# Side-chain replacements in a minibinder against a DUF7684 protein

The target was a DUF7684 domain-containing protein from Pseudomonadota.

Target sequence: MKKIVLLSNKKYSAESEDFLLSLINQGCELICFVGLDCESWEEAMDELAIGDGSNPKYITTTSHPAESLDEVINMAKHMKTGGSNNINVIEV

Starting binder sequence: QDVRIEVEIDADDDDDDDDDDDVYRVKIIARQLGDNEFLLLVKVFAYDTGIIVFQGLVTVELSGGGGEVILKFETEDGEPVELDLRLELV

Co-folded model of the target and the binder:
């Protein structure tokens, strides 16, 4: 899953850490967060992608506290990634 | 180990007196890789829309406890932007 739009219905917490790590390990290149606490979800994804800095993963992350899911999906369609243009919408 | 980061943005051609510090928001995450070596994640957003216009991952060495990184990029409209990051160990 290279392009992800993640709709959050809950605040980010440490219990979501393994989920975000699984997205990173699946080769995420772009993730756009929308919904509740989406700015904290974005920050958490950046922190996890960088780790301690010794083996960082380059992932483009955005958050959209004032936009609808459909608006964010449309924006993600126009953002460039390494080759796949399939958008994976995930709700948490 | 703490690092202070000072940020200056210059985007060339909008012709207002306050060059671009009110036009863009900059977010930086830093990780120390060694005694004088840091990894920076730099994100730049258009202030009024919140749309990301630049993201970059750079390493910087702080010789003598200080360093400078200049990042140059273009917006989607083709406008050149220069971001000057000055870092200091504190």
């Amino acid at each position: 899953m290279k392009k992800i739009v993640l709709l959050s219905n809950k605040k980010y917490s440490a219990e979501s850490e393994d989920f975000l790590l699984s997205l990173i390990n699946q080769g995420c290149e772009l993730i756009c967060f929308v919904g509740l606490d989406c700015e904290s979800w974005e920050e958490a994804m950046d922190e996890l992608a960088i780790g301690d800095g010794s083996n960082p993963k380059y992932i483009t992350t955005t958050s959209h506290p004032a936009e609808s899911l459909d608006e964010v999906i449309n924006m993600a369609k126009h953002m460039k990634t390494g080759g796949s243009n399939n958008i994976n919408v995930i709700e948490v | 180990q703490d690092v202070r980061i000072e940020v200056e943005i210059d985007a060339d051609d909008d012709d207002d007196d306050d060059d671009d510090d009110d036009v863009y928001r900059v977010k930086i995450i830093a990780r120390q890789l060694g005694d004088n070596e840091f990894l920076l994640l730099v994100k730049v957003f258009a202030y009024d829309t919140g749309i990301i216009v630049f993201q970059g991952l750079v390493t910087v060495e702080l010789s003598g406890g200080g360093g400078e990184v200049i990042l140059k990029f273009e917006t989607e409209d083709g406008e050149p932007v220069e971001l000057d990051l000055r870092l200091e160990l504190v």

Every structure and binding outcome described here came from computation, and none from measurement.

1. The first mutant was Q32->P + G56->Q. In the starting binder, these two strand residues only grazed target D52 and Y58, respectively. Predicted binding was essentially unchanged, and the starting design remained the running best. The new side chains made the same faint contacts, suggesting that neither position contributed much.

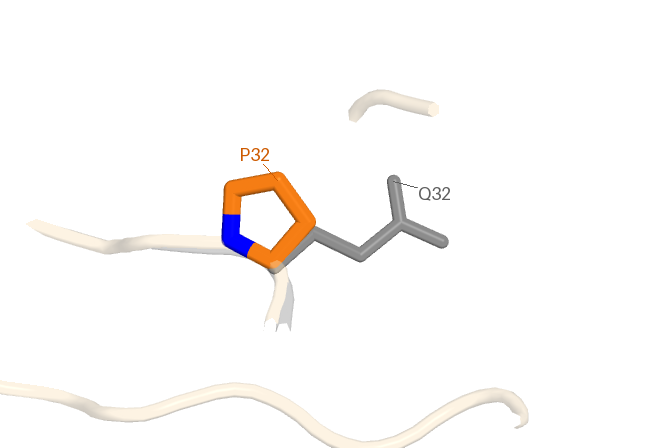
Q32->P, with no target residue near enough to draw; close-ups show old side chains in gray, new ones in orange and target residues in blue. These views use one predicted model apiece and draw its polar contacts as dashes; the text counts only contacts that most of the models share.

2. L39->Y replaced a leucine in binder strand 3 that rested against target G53 and P56. The result was a predicted loss, and leucine stayed. Tyrosine met target I50 instead, while binder I29, R31 and Q55 lost packing against target I50, G53 and Y58, respectively. The bulky ring probably crowded this part of the interface.

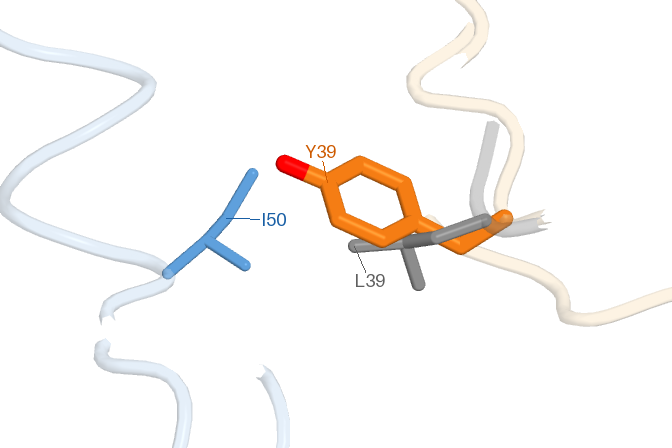
L39->Y beside target I50, with the old binder overlaid on the new pose.

3. Q55->L + L57->V altered binder strand 4. Q55 had lain against target Y58 and hydrogen-bonded to the backbone at Y58 and I59, while L57 touched target P56 and Y58. This mutant was expected to be a far weaker binder and was dropped. It could not be placed reliably on the target. Losing a polar amide and shortening a hydrophobic side chain may have loosened the hold on the target loop, but the two effects could not be separated.

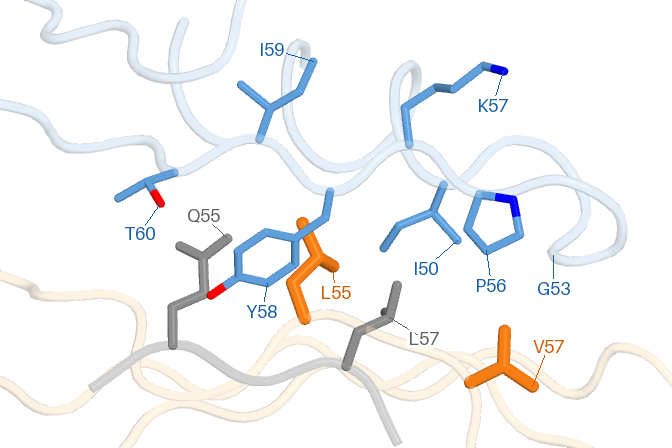
Q55->L + L57->V overlaid on the earlier pose, near target I50, G53 and P56 through T60.

4. I52->L changed a binder loop residue that sat against target T62. It brought a predicted gain and became the running best. Leucine touched the same threonine, so the contacts alone did not explain the gain. Branching farther from the backbone may have allowed a more comfortable fit.

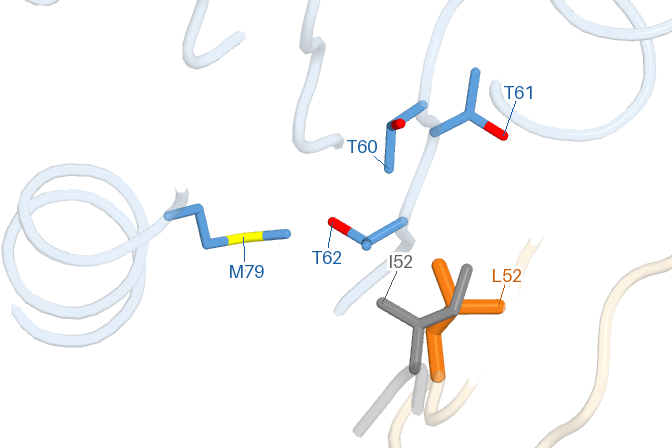
I52->L with target T60, T61, T62 and M79.

5. D10->T fell in binder strand 1, where aspartate had no lasting contact with the target. The mutant was expected to be a weaker binder and was set aside. Threonine made no lasting contact either, leaving the loss unexplained.

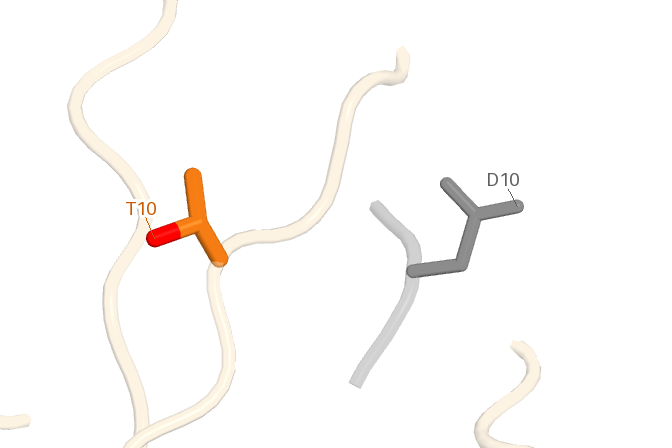
D10->T, with the old binder overlaid on the new pose and no target residue in range.

6. Next came R31->I + L52->R. Binder R31, in strand 2, had formed a salt bridge with target E47, hydrogen-bonded to the G51 backbone and lain along I50, D52 and G53. Binder L52 had touched target T62. A large predicted loss followed, and both replacements were discarded. No trustworthy binding arrangement emerged. Isoleucine cannot supply arginine's charge or side-chain hydrogen bonds, but placing a charge at position 52 may also have hurt.

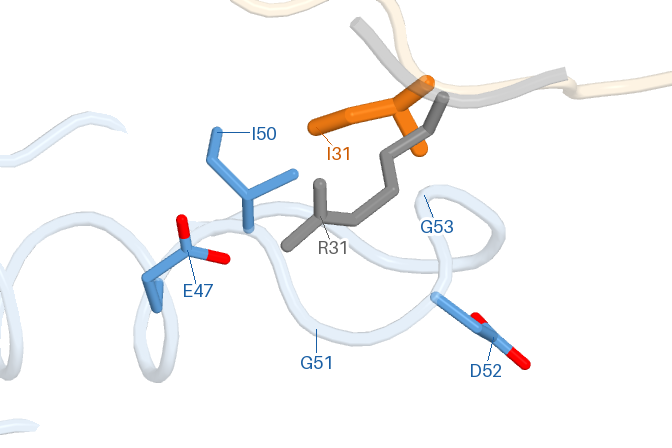
R31->I overlaid on the earlier pose, near target E47 and I50 through G53.

7. V44->A shortened a residue in binder strand 3 that did not consistently touch the target. This gave a predicted loss, so valine was retained. Alanine also stayed clear of the target. Contacts offered no explanation, though valine generally suits strands better and may have supported the fold.

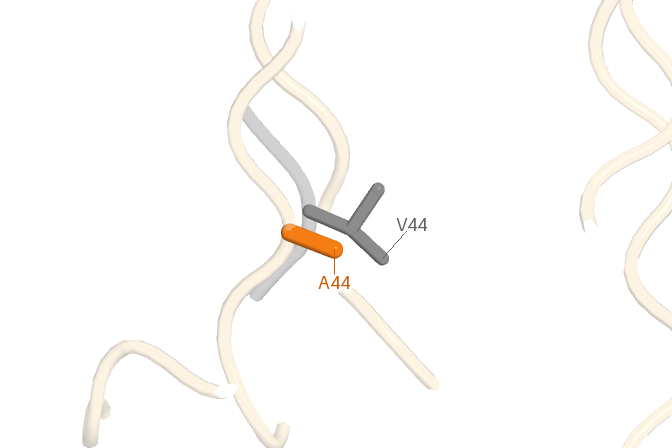
V44->A, with no target residue close enough to show.

8. F45->K replaced a ring in binder strand 3 that only brushed target E42. The mutant was expected to be a stronger binder and took over as the running best. Lysine formed a salt bridge with E42, and binder I29 picked up a contact with target E47. A positive charge probably suited the acidic target helix better than a nonpolar ring did.

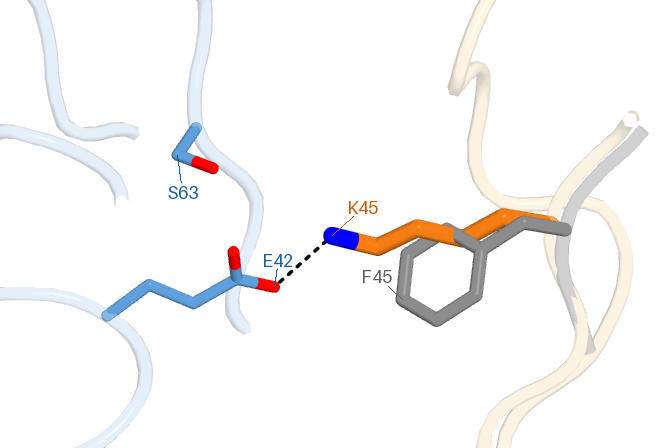
F45->K with target E42 and S63.

9. In I29->L + G66->R, the old isoleucine in binder strand 2 lay against target D46 and E47, while the glycine in strand 5 had no regular target partner. The pair produced a predicted gain and became the running best. L29 kept both contacts and also reached target I50, as did binder L57, while R66 found no partner. Better hydrophobic cover of I50 was a plausible cause, although neither replacement was tested alone.

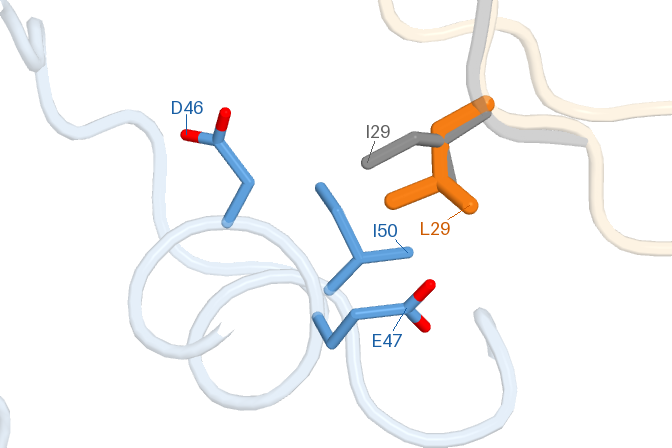
I29->L with target D46, E47 and I50.

10. D13->A removed a charge from a binder loop position with no persistent target contact. There was no appreciable predicted change, and the running best stood. Alanine likewise stayed off the target. Binder L57 lost its contact with target I50, apparently at little cost.

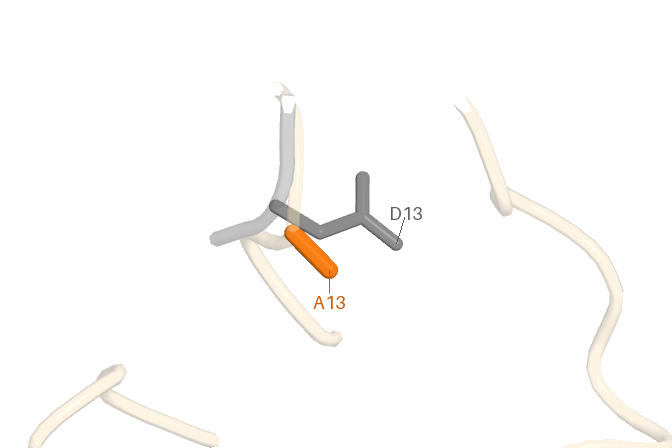
D13->A, with no target residue within drawing distance.

11. G50->N added a side chain to a binder loop where glycine had made no stable target contact. The mutant was expected to bind about as well and was not adopted. Asparagine skimmed target E39, S63 and P65, probably too lightly to matter.

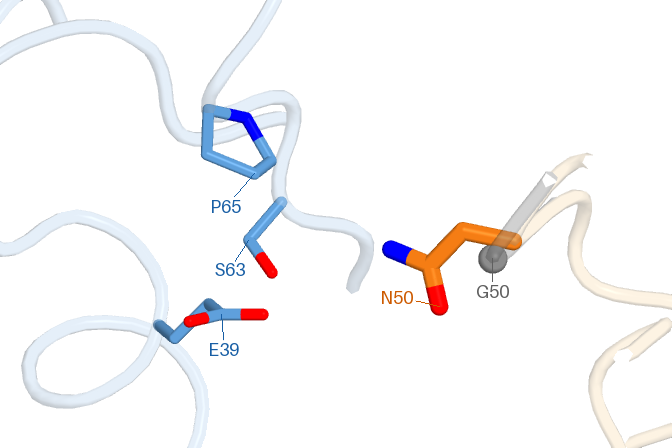
G50->N with target E39, S63 and P65.

12. L39->I + L57->Y changed two binder leucines, the first touching target G53 and P56 and the second target I50, P56 and Y58. Predicted binding held level, and both leucines stayed. The new residues preserved those contacts, and Y57 also lay against target K57 and hydrogen-bonded to its backbone. However, binder L41 lost target I50, and binder Q55 lost its packing with target Y58. The additions and losses may have cancelled.

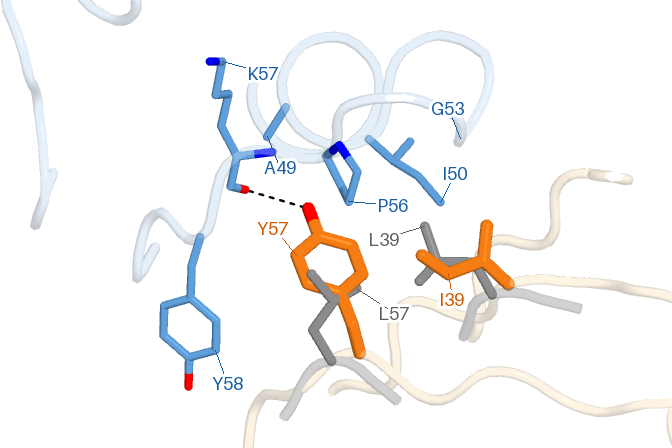
L39->I + L57->Y with target A49, I50, G53, P56, K57 and Y58.

13. L41->Y enlarged a residue in binder strand 3 that was seated against target D46 and I50. A predicted loss left the running best in place. Tyrosine kept both contacts and added a hydrogen bond to D46, but binder L29 and L57 no longer reached I50. The ring seemed to disturb shared packing that was worth more than the new bond.

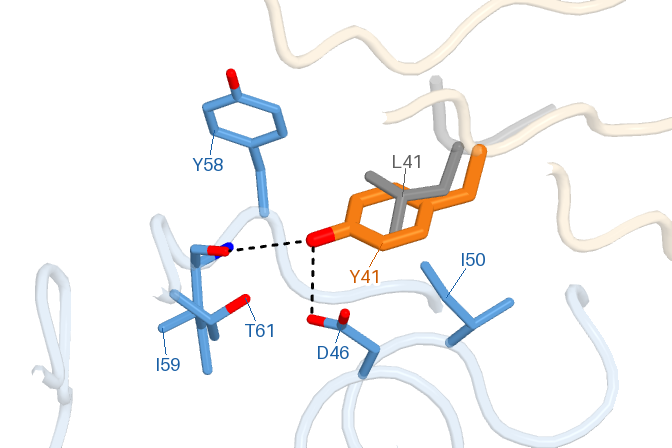
L41->Y with target D46, I50, Y58, I59 and T61.

14. F38->W + G56->Q involved two binder strand positions, where F38 had no sustained target contact and G56 grazed target Y58. The predicted effect was neutral, and neither replacement was kept. W38 stayed off the target and Q56 still only grazed it, which likely explained the tolerance. Binder Q55 lost a hydrogen bond to the target T61 backbone, and binder L57 lost target I50, without an evident penalty.

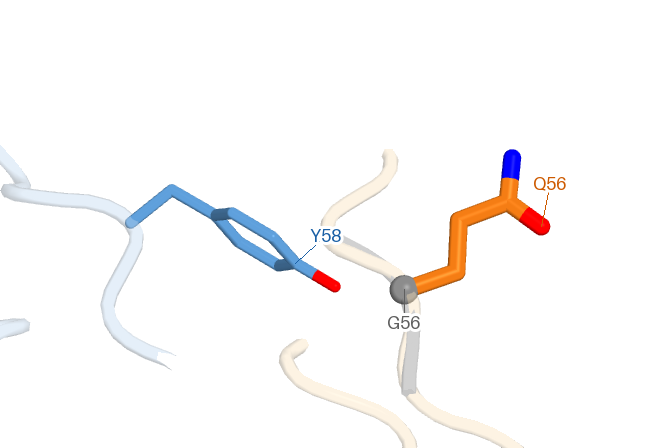
G56->Q beside target Y58.

15. D20->G + G50->N changed two binder loop residues, neither in regular contact with the target. Predicted binding stayed about the same, as did the choice of running best. G20 engaged nothing, and N50 again just brushed target E39, S63 and P65, consistent with its neutral effect alone.

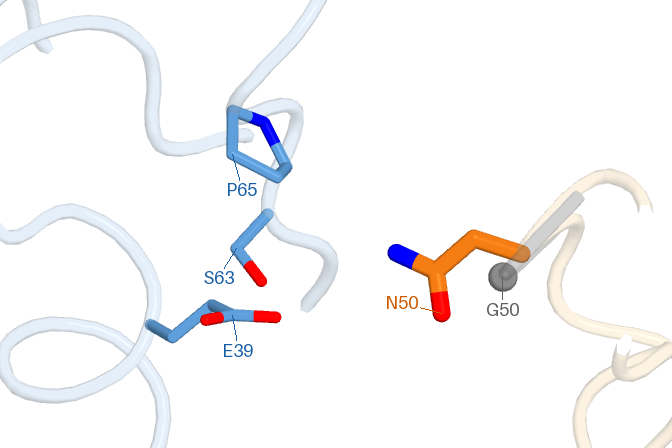
G50->N near target E39, S63 and P65.

16. L39->V shortened the binder leucine next to target G53 and P56. This mutant was expected to be neither a stronger nor a weaker binder and was not carried forward. Valine kept G53 and exchanged P56 for target I50, while binder L41 and L57 lost I50. With the isoleucine and tyrosine results, this suggested that position 39 accepted modest aliphatic side chains more readily than a large ring.

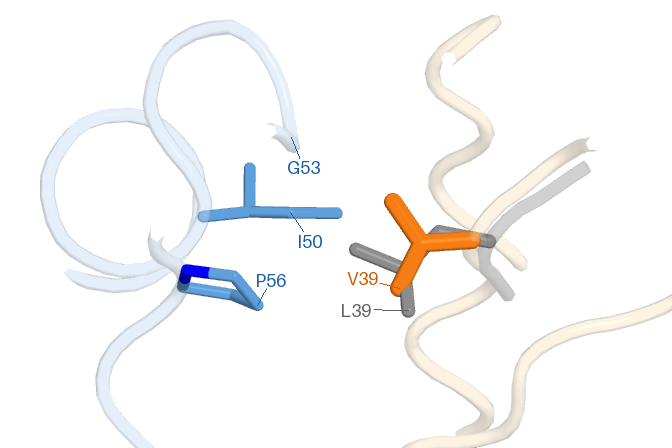
L39->V with target I50, G53 and P56.

17. I9->V trimmed a residue in binder strand 1 that had no lasting target partner. No clear predicted gain or loss resulted, and isoleucine remained. Valine, similarly hydrophobic and suited to strands, also lay away from the interface.

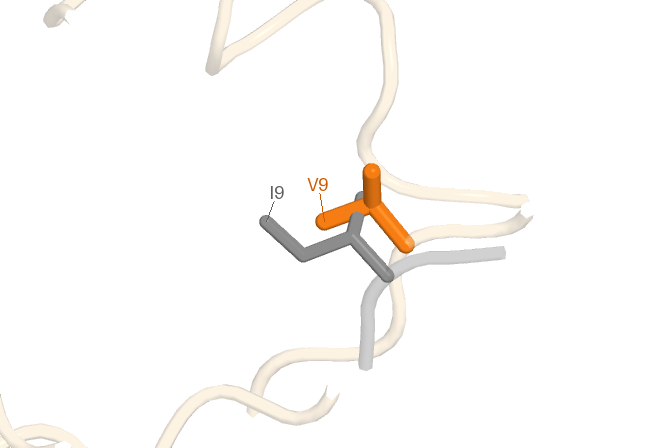
I9->V, with no target residue near enough to appear.

18. Q32->P + N36->D replaced a binder strand residue that lightly touched target D52 and a binder loop residue with no consistent contact. The prediction was little changed, and the running best was kept. P32 still grazed D52, and D36 stayed off the target. Binder L57 again lost target I50, suggesting that this single contact was dispensable.

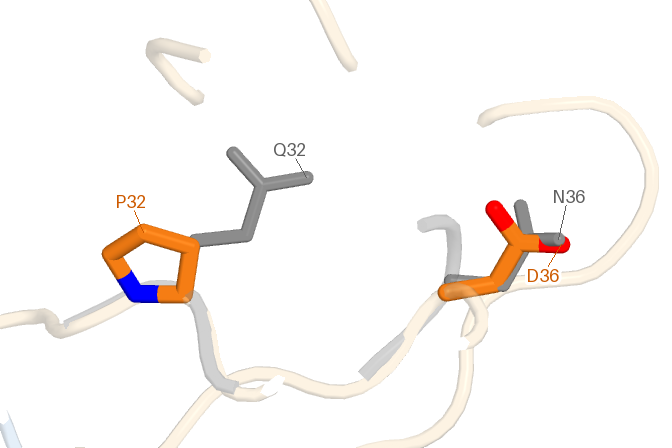
Q32->P + N36->D, with no target residue close enough to draw.

The best design overall was mutant 9, which carried I29->L + F45->K + I52->L + G66->R. It was expected to be a far stronger binder than the start, and its interface was modelled with confidence.

Final binder sequence: QDVRIEVEIDADDDDDDDDDDDVYRVKILARQLGDNEFLLLVKVKAYDTGILVFQGLVTVELSGGRGEVILKFETEDGEPVELDLRLELV

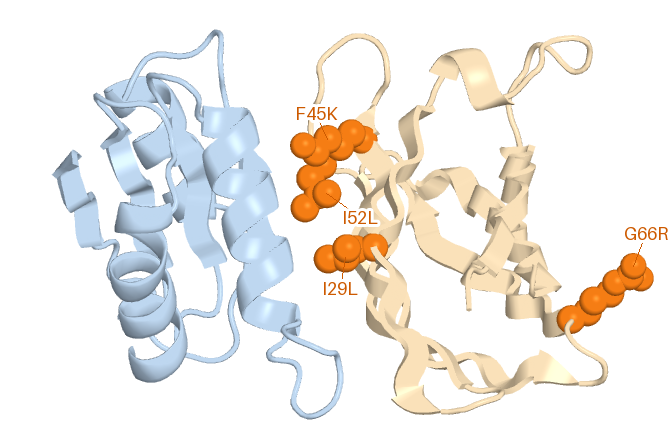
The final complex, with the target in pale blue, the binder in pale orange and the side chains that differ from the start as orange spheres.

Against this target, the predictions favored positive side chains facing the acidic helix. Binder R31 paired with target E47, K43 with E42 and D46, and K45 with E42. R31 and K43 also hydrogen-bonded to target G51 and T61, respectively. Of these three positions, only 45 was tested on its own.

Beside these charges, the predictions favored medium-sized aliphatic side chains. Binder L29, L41 and L57 surrounded target I50, L33 and L39 covered target G53, and leucine was preferred to isoleucine at binder position 52, against target T62. Binder Q55 and L57 held the target loop around Y58, with Q55 supplying hydrogen bonds to its backbone.

The predictions disfavored tyrosine at binder positions 39 and 41 and, above all, the paired replacements that disturbed R31 with L52 or Q55 with L57. Most changes at the edge of the interface or away from it offered no predicted gain, and D10->T and V44->A showed that a replacement could bring a predicted loss without touching the target.